Student: The target is a helix-turn-helix transcriptional regulator from Streptomyces, with this sequence: MTVRLQRKIRRITNTLDLANRPVTAQDLQRVTCYGPATIYPALHRLLAAGWIELVGGPRGVAAYELTARGRAAAGLDRPDVRSTS

The starting antibody Fv, numbered sequentially along each chain, is: VH: DVQLQESGPSLVKPSQTLSLTCSVTGDSITRGYWSWIRKFPGNRLEYMGFVPLRGGIFYNPSLKSRISITRDTSKNQYYLDLNSVTTEDTATYYCANLAGEYWGQGTLVTVSA VL: DIVLTQSPATLSVTPGNSVSLSCRASQSISDALHWYQQKSHESPRLLIKYATESLSGIPSRFSGSGSGTDFTLSINSVETEDFGMYFCQQVFSLHFTFGGGTKLEIK

The predicted pose of the binder on its target:
């Protein structure tokens, strides 16, 4: 995985972590300033790796959130990165 | 050493429900996404959908009113139900993980009177 | 739906020669394209993911190229074990679609 792709993945996973709710592909585009050509392939990579899960279905707009595996892999469950309260 | 295996009837009558099981060994079906794909006579592949998580269900729109994909984590199995079948549903049915890395051997289902 | 058009439908080749198989998408899909091989009486086998990424256990004679709408699977020095069907799949949208396939056969 290239450094450029790693940076894009990190920005997307940070956005998902901070959102505190499932996030749509359109919301990811708006927040990250990445276009569809970046967002959609990145989402598939994250789904395939088990880092995110799909929430909301064909009757609603598809949304995504991090899994426990995704937080661990992205280093988002470290005490100095995030605290619960 | 992830292995998938399809099972179910090889012959279904029109208007009935086609029901298939995918048995998964070597990984838990709670880790990742698990799919159904079919291949028609003439080598056309169609993605049918993947197993639901928390309301995040995806089914192919052409099948939406007829398809249900469910799971049983205690048996490490997931299932396909396709209602109201016609002869045009005759195909080889495969289970696979979402990434496309692991596939079952496929099971031919013929829909015939 | 994102339509994938594979060409040619059938490609006859003498073992030892190199070939290229085409997949064209009806809209830009970035690099979100996979290539599969399916031999008679076997399940599909993932060869290339995300247009260009090789997989462990796949012979190096298989390579992928392209982005956007035009994609190519190249097989350098075809071997007798390579004959069979080849499919592309887009993974850009959650409505995943496959191309119609290319049959690679012995000349």
């Amino acid at each position: 995985m290239t450094v450029r792709l790693q940076r894009k993945i990190r920005r997307i996973t940070n956005t998902l972590d901070l959102a505190n709710r499932p996030v749509t592909a359109q919301d990811l585009q708006r927040v990250t300033c990445y276009g569809p050509a970046t967002i959609y392939p990145a989402l598939h990579r994250l789904l395939a790796a088990g880092w995110i899960e799909l929430v909301g279905g064909p009757r609603g707009v598809a949304a995504y959130e991090l899994t426990a595996r995704g937080r661990a892999a992205a280093g988002l469950d470290r005490p100095d990165v995030r605290s619960t309260s | 050493d992830v292995q998938l295996q399809e099972s179910g009837p090889s012959l279904v009558k029109p208007s009935q429900t086609l029901s298939l099981t995918c048995s998964v060994t070597g990984d838990s079906i709670t880790r990742g996404y698990w799919s159904w794909i079919r291949k028609f006579p003439g080598n056309r592949l169609e993605y049918m959908g993947f197993v639901p998580l928390r309301g995040g269900i995806f089914y192919n729109p052409s099948l939406k009113s007829r398809i249900s994909i469910t799971r049983d984590t205690s048996k490490n199995q997931y299932y396909l139900d396709l209602n109201s079948v016609t002869t045009e549903d005759t195909a080889t049915y495969y289970c696979a993980n979402l990434a496309g890395e692991y596939w079952g051997q496929g099971t031919l289902v013929t829909v015939s009177a | 739906d994102i339509v994938l058009t594979q060409s040619p439908a059938t490609l006859s080749v003498t073992p030892g020669n190199s070939v290229s198989l085409s997949c064209r998408a009806s809209q830009s899909i970035s690099d979100a394209l996979h290539w599969y091989q399916q031999k008679s009486h076997e399940s599909p086998r993932l060869l290339i993911k995300y247009a260009t990424e090789s997989l462990s256990g796949i012979p190096s004679r298989f390579s992928g190229s392209g982005s956007g709408t035009d994609f190519t699977l190249s097989i350098n020095s075809v071997e007798t074990e390579d004959f069979g069907m080849y499919f592309c799949q887009q993974v850009f949208s959650l409505h995943f679609t496959f191309g119609g396939g290319t049959k690679l056969e012995i000349k």

Tutor: Every structure and binding outcome here comes from prediction rather than measurement.

Student: Do heavy-chain Tyr33His and light-chain Asp31Tyr make a better binder?

Tutor: No, a far worse one is predicted. In the baseline, Tyr33 rests against target Leu47 and Glu53 and hydrogen-bonds to the Leu54 backbone, while Asp31 forms a salt bridge with target Arg45. Histidine is shorter than tyrosine, and tyrosine lacks aspartate's charge. The variant has no reliable pose, so either could be responsible.

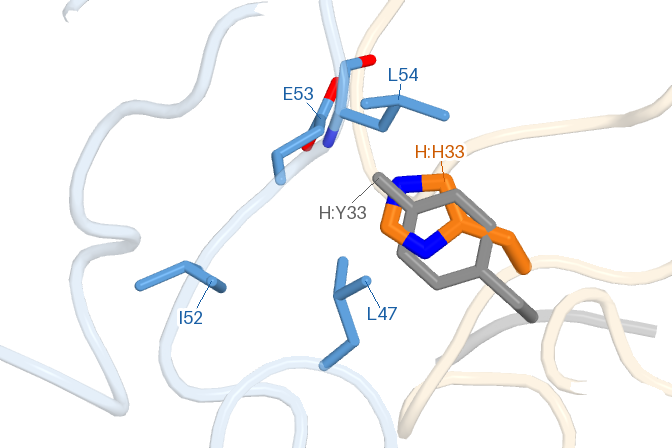
Heavy-chain Tyr33His near target Leu47, Glu53 and Leu54, with the old side chain gray, the new one orange and target residues blue. These views use one predicted model apiece and draw its polar contacts as dashes; the text goes by what most predictions agree on, which may be fewer bonds.

Student: With heavy-chain Arg54Tyr and Gly55Thr, is binding tighter or looser than the baseline?

Tutor: Much looser, by prediction. Arg54 forms salt bridges with target Glu53 and Glu65, which neutral tyrosine cannot reproduce. Gly55 only grazes target Gly56 and Gly57, but threonine might restrict the binder's loop. No convincing complex emerges to separate these possibilities.

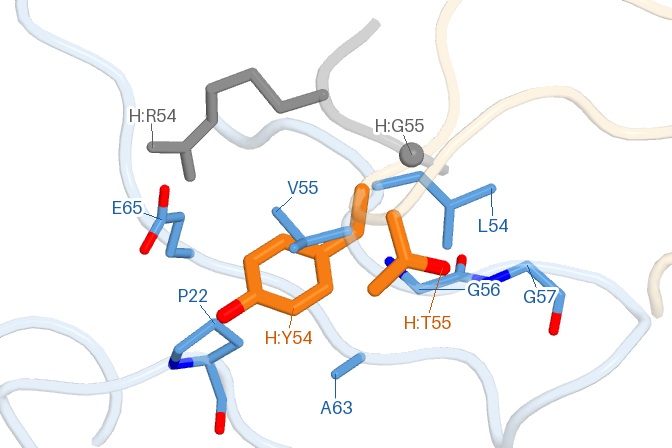
Heavy-chain Arg54Tyr and Gly55Thr, overlaid on the baseline pose near target Val55, Gly56 and Glu65.

Student: Does the variant with heavy-chain Phe50Tyr and light-chain Phe92Trp bind more tightly?

Tutor: No, predicted binding is far weaker. Phe50 lies against target Leu54, and Phe92 against target Pro36, Tyr40 and Pro41. A hydroxyl beside leucine or a larger ring against that helix may fit poorly, though the variant's placement is too uncertain to tell.

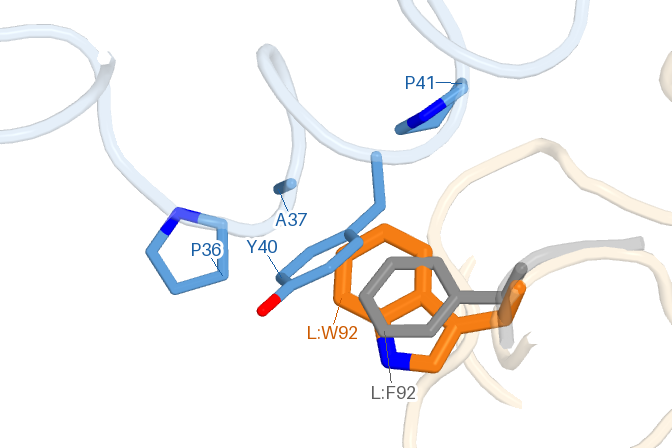
Light-chain Phe92Trp, overlaid on the baseline pose beside target Pro36, Tyr40 and Pro41.

Student: Do heavy-chain Leu98Tyr and light-chain Tyr50Trp improve the binder?

Tutor: No, it is predicted to be much worse. Leu98 makes a hydrophobic contact with target Leu47. Tyr50 lies along target Arg45 and hydrogen-bonds to its backbone and to His44. Both replacements are bulkier, and tryptophan has no hydroxyl, which may explain why no clear binding mode remains.

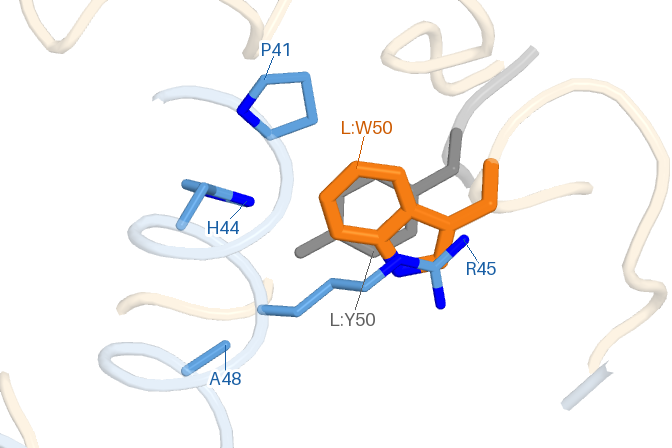
Light-chain Tyr50Trp beside target His44 and Arg45.

Student: Tighter or looser with heavy-chain Tyr33Phe and Phe58Ser?

Tutor: Far looser in the model, with no dependable pose. Phenylalanine keeps the ring at 33 but cannot hydrogen-bond to target Leu54. Phe58 has no persistent target contact, yet could support neighbouring binder residues, so the missing hydroxyl is not necessarily the cause.

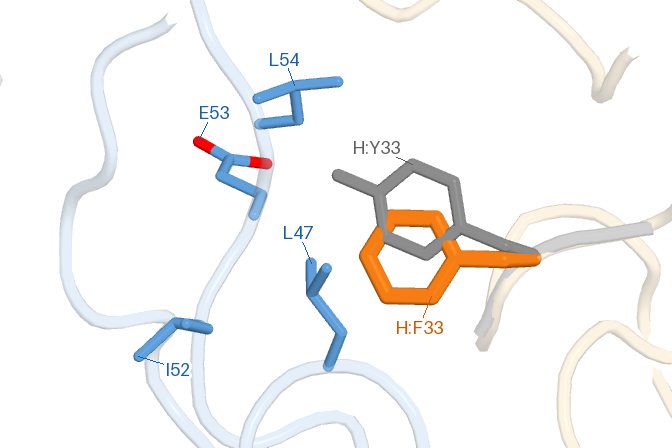
Heavy-chain Tyr33Phe, overlaid on the baseline pose near target Leu47, Glu53 and Leu54.

Student: Is binding stronger with heavy-chain Arg31Glu and light-chain Leu94Trp?

Tutor: No, it is predicted to be much weaker. Arg31 brushes target Arg69, so glutamate looks attractive on charge alone. Leu94 sits against target Leu54, where tryptophan may be too large. The variant cannot be placed reliably, and any benefit from the charge reversal stays hidden.

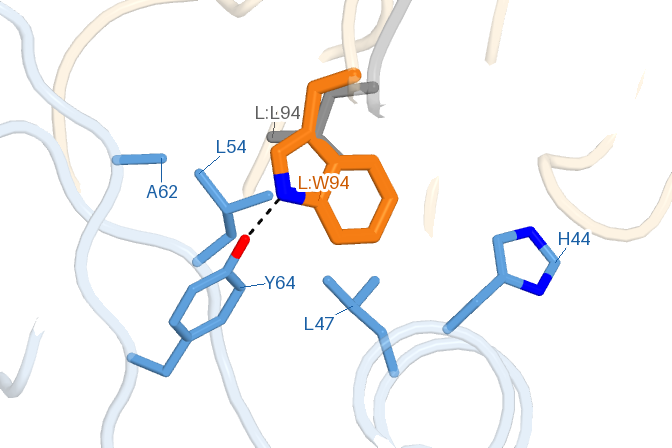
Light-chain Leu94Trp near target Leu54, Ala62 and Tyr64.

Student: Do heavy-chain Arg54Thr and light-chain Phe96Val make a better binder?

Tutor: No, a far worse one by prediction, without a settled pose. Threonine has neither arginine's reach nor its charge for target Glu53 and Glu65. Valine removes the ring that meets target His44. This is another loss involving Arg54, again with a second substitution alongside.

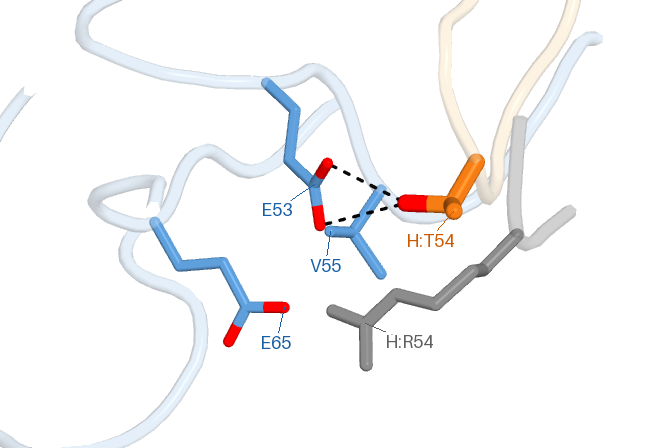
Heavy-chain Arg54Thr near target Glu53, Val55 and Glu65.

Student: Do heavy-chain Tyr33Ala and Arg54Leu tighten or loosen binding?

Tutor: They are predicted to loosen it greatly. Both original residues contact target Glu53. Alanine gives up the ring and hydroxyl, while leucine offers only a hydrocarbon to an acidic patch. Changing both may leave that strand poorly held, and no credible pose is found.

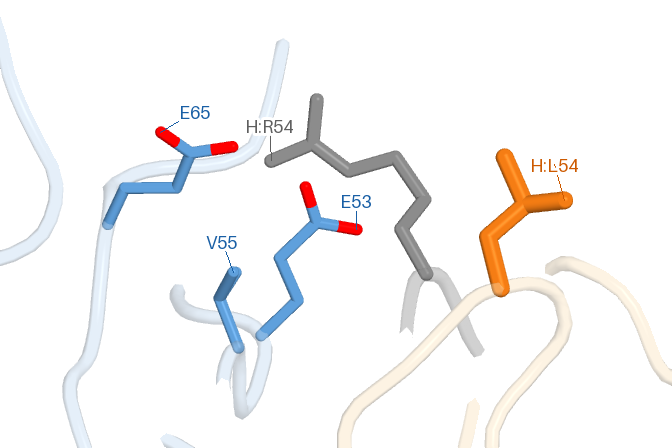
Heavy-chain Arg54Leu, overlaid on the baseline pose near target Glu53 and Glu65.

Student: Does the variant with heavy-chain Ala99Thr and light-chain Ser30Ile bind more tightly?

Tutor: No, computed binding is far weaker, and its position is unresolved. Ala99 just reaches target Ala48. Ser30 nestles against target Ala37 and hydrogen-bonds to its backbone. Isoleucine's side chain cannot make that bond, and both branched replacements may need more room than is available.

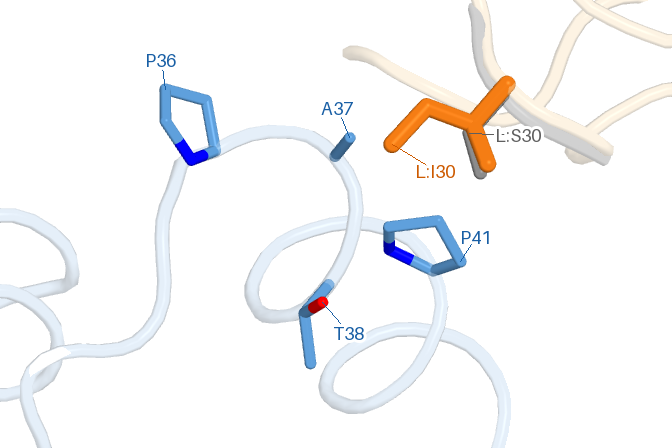
Light-chain Ser30Ile, overlaid on the baseline pose beside target Pro36, Ala37 and Pro41.

Student: Is the binder better with heavy-chain Gly56Trp and light-chain Asp31Trp?

Tutor: No, the prediction is much worse. The binder's Gly56 skims target Leu54, Val55 and Gly56, where a large ring could crowd the strand. Replacing Asp31 again removes a salt bridge to target Arg45. Without a trustworthy pose, both explanations remain inferences.

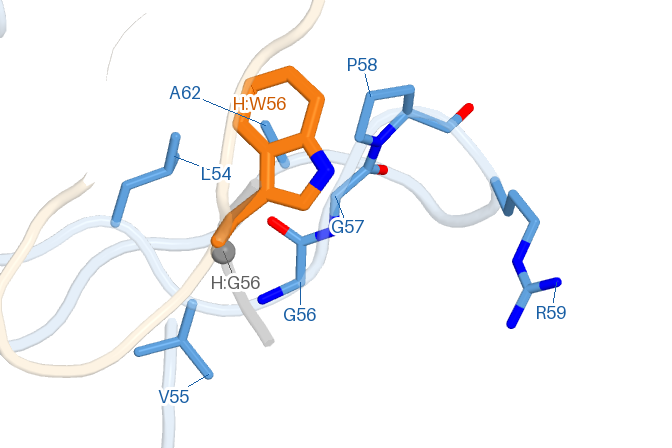
Heavy-chain Gly56Trp, overlaid on the baseline pose near target Leu54, Val55 and Gly56.

Student: Are light-chain Tyr50Trp and Phe92Tyr a tighter or a looser combination?

Tutor: Much looser, as modelled, with no well-defined complex. Position 50 loses the hydroxyl suited to target His44 and the Arg45 backbone, while 92 gains one near target Tyr40 and Pro41. Tyr50Trp has now accompanied large losses with different partners, making it the likelier culprit.

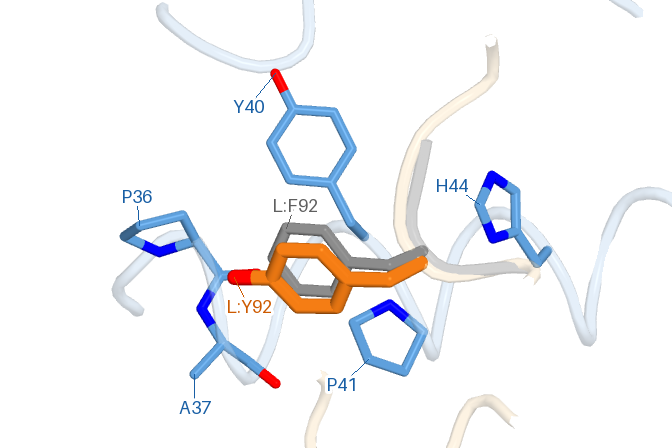
Light-chain Phe92Tyr beside target Pro36, Tyr40 and Pro41.

Student: Does the variant with light-chain Ile29Val and Phe92Tyr bind more tightly?

Tutor: Yes, it is predicted to, and both substitutions enter the baseline. Tyr92 keeps the contacts with target Tyr40 and Pro41 but loses Pro36. Neither isoleucine nor valine at 29 steadily touches the target. Elsewhere, heavy-chain Arg31 gains a backbone hydrogen bond with target Arg69. A subtle repositioning may help, though neither substitution can be credited alone. Tyr92 is evidently tolerated here, which adds to the suspicion of Trp50.

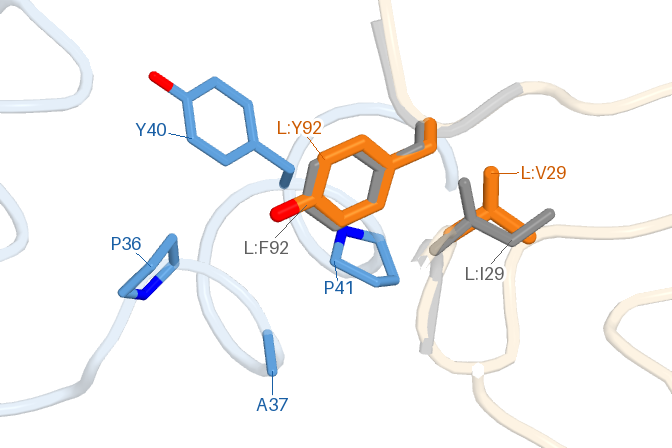
Light-chain Phe92Tyr and Ile29Val, with target Pro36, Tyr40 and Pro41.

Student: Do heavy-chain Arg31Ser and Phe58Ser improve on that baseline?

Tutor: No, they give a far worse predicted binder with no reliable pose. Arg31 has that new bond with target Arg69, though a backbone bond need not depend on arginine. Phe58 still has no lasting target contact. Its replacement recurs in large losses, hinting at a structural role, but the contacts do not explain this result.

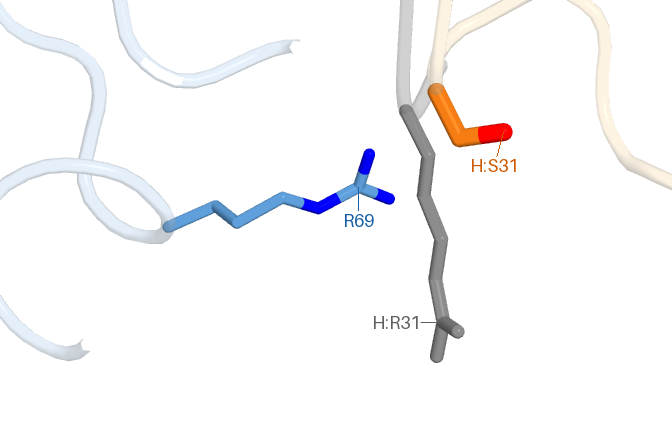
Heavy-chain Arg31Ser beside target Arg69.

Student: Tighter or looser with heavy-chain Tyr33Pro and light-chain Phe96Gly?

Tutor: Tighter, by prediction, and both are carried forward. Pro33 only brushes target Leu47, giving up tyrosine's contacts with Glu53 and Leu54. Gly96 loses the contact with target His44. Heavy-chain Leu98 also loses contacts with target His44 and Ala48, while heavy-chain Arg54 gains a backbone hydrogen bond with target Glu53.

So much lost contact does not readily explain a gain. Removing both rings may let the loops settle differently. Tyr33's hydrogen bond is dispensable in this combination, although histidine, phenylalanine and alanine there all accompanied losses.

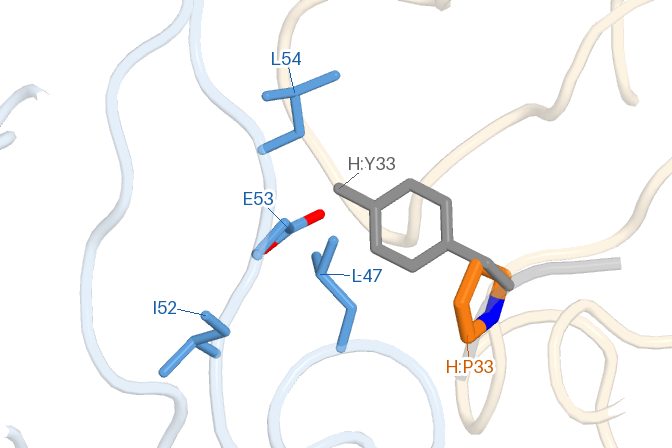
Heavy-chain Tyr33Pro near target Leu47, Glu53 and Leu54.

Student: Is binding stronger with heavy-chain Phe50Gly and Leu98Trp?

Tutor: No, it is expected to be far weaker, and the pose becomes uncertain. Glycine removes the ring covering target Leu54, while tryptophan puts a much larger one by target Leu47. A gap at one hydrophobic contact and crowding at the other are both plausible.

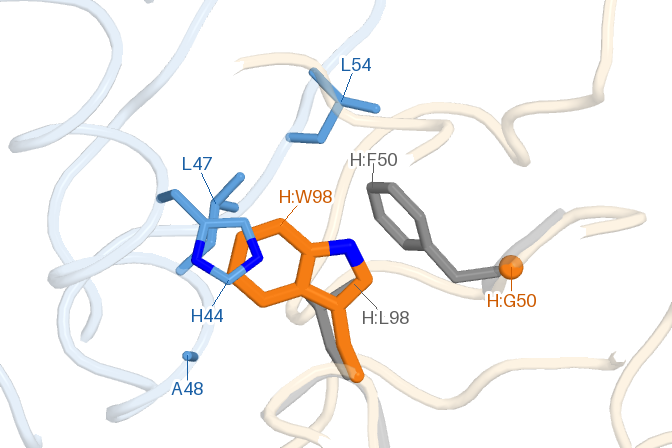
Heavy-chain Leu98Trp and Phe50Gly, overlaid on the baseline pose near target Leu47 and Leu54.

Student: Do heavy-chain Leu98Val and light-chain Tyr92Phe make a better binder?

Tutor: No, a worse one is predicted. The shorter Val98 contacts target Ala48 instead of Leu47. Phe92 regains target Pro36 while keeping Tyr40 and Pro41. Heavy-chain Pro33 and Phe50 now lean on target Leu47, and heavy-chain Gly56 gains a backbone-to-backbone hydrogen bond with target Leu54. These additions do not yield a better prediction, perhaps because leucine's reach or tyrosine's hydroxyl matters more. The baseline keeps Leu98 and Tyr92.

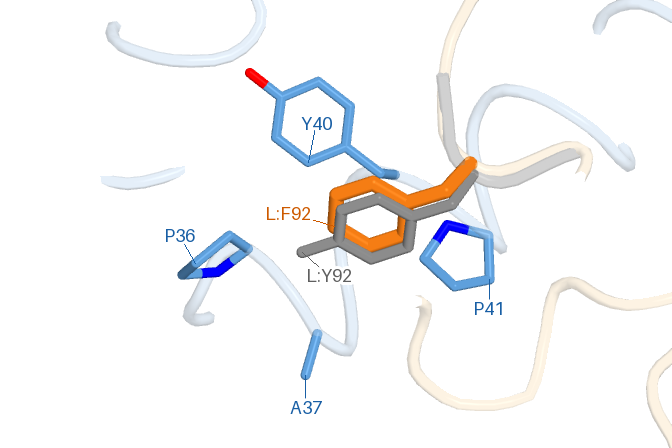
Light-chain Tyr92Phe beside target Pro36, Tyr40 and Pro41.

Student: Do heavy-chain Leu98Gln and light-chain Ser30Ile bind tighter or looser?

Tutor: Far looser in the prediction, with no convincing placement. Glutamine brings a polar amide to hydrophobic target Leu47, and isoleucine again removes the hydroxyl suited to the target's Ala37 backbone. Either mismatch could account for it.

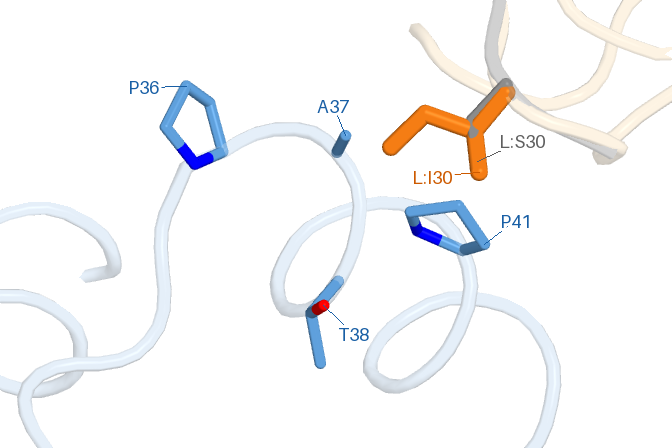
Light-chain Ser30Ile, overlaid on the baseline pose near target Ala37 and Pro41.

Student: Does the variant with heavy-chain Pro52Asn and Arg54Gly bind more tightly?

Tutor: No, modelled binding is much weaker, and no clear pose survives. Pro52 lightly touches target Glu53 and Leu54. Arg54 lies against target Glu53 and shares a backbone hydrogen bond with it. Losing proline's rigidity and arginine's side chain may leave the loop too flexible to hold that strand.

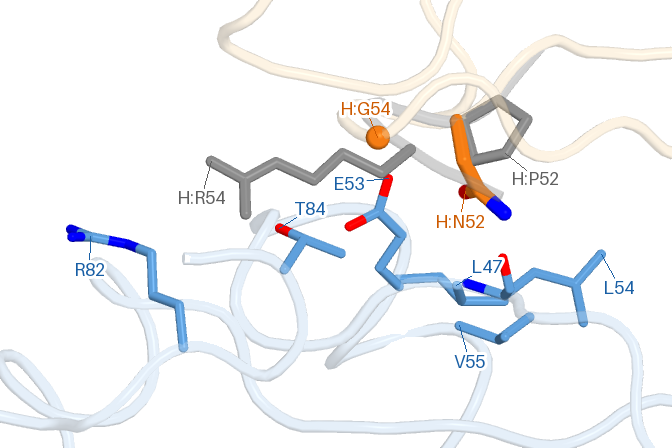
Heavy-chain Arg54Gly and Pro52Asn, overlaid on the baseline pose near target Glu53, Leu54 and Val55.

Student: Which design is best overall?

Tutor: The one with heavy-chain Tyr33Pro and light-chain Ile29Val, Phe92Tyr and Phe96Gly. It is predicted to bind far better than the start, with moderate confidence in its interface. Its sequence is: VH: DVQLQESGPSLVKPSQTLSLTCSVTGDSITRGPWSWIRKFPGNRLEYMGFVPLRGGIFYNPSLKSRISITRDTSKNQYYLDLNSVTTEDTATYYCANLAGEYWGQGTLVTVSA VL: DIVLTQSPATLSVTPGNSVSLSCRASQSVSDALHWYQQKSHESPRLLIKYATESLSGIPSRFSGSGSGTDFTLSINSVETEDFGMYFCQQVYSLHGTFGGGTKLEIK

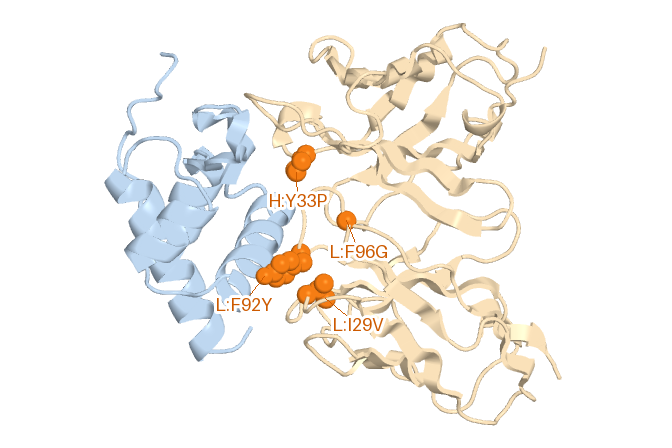
The final complex, with the target pale blue, the binder pale orange and side chains that differ from the start as orange spheres.

Student: What does this target want from a binder?

Tutor: The predictions favor a light chain fitted to the helical face from target Ala37 to Arg45. That means a small hydrogen-bonding Ser30 at Ala37, compact Ala32 and Val91 against Pro41 and His44, and aromatic Tyr92 over Tyr40 and Pro41. Target Arg45 pairs with acidic light-chain Asp31 and Glu53, while light-chain Tyr50 hydrogen-bonds to its backbone and to His44.

On the heavy chain, they favor hydrophobic Leu98 against target Leu47, aromatic Phe50 against target Leu54, and Arg54 along target Glu53, where Arg54 and Leu53 make backbone hydrogen bonds. Heavy-chain Pro33 with light-chain Gly96 is preferred to the original rings.

They argue against adding tryptophan at the contact positions tried, removing light-chain Asp31's charge or Ser30's hydroxyl, and replacing heavy-chain Arg54, Phe58 or Leu98. Because every substitution came paired with another, these preferences rest on combinations rather than on any isolated residue.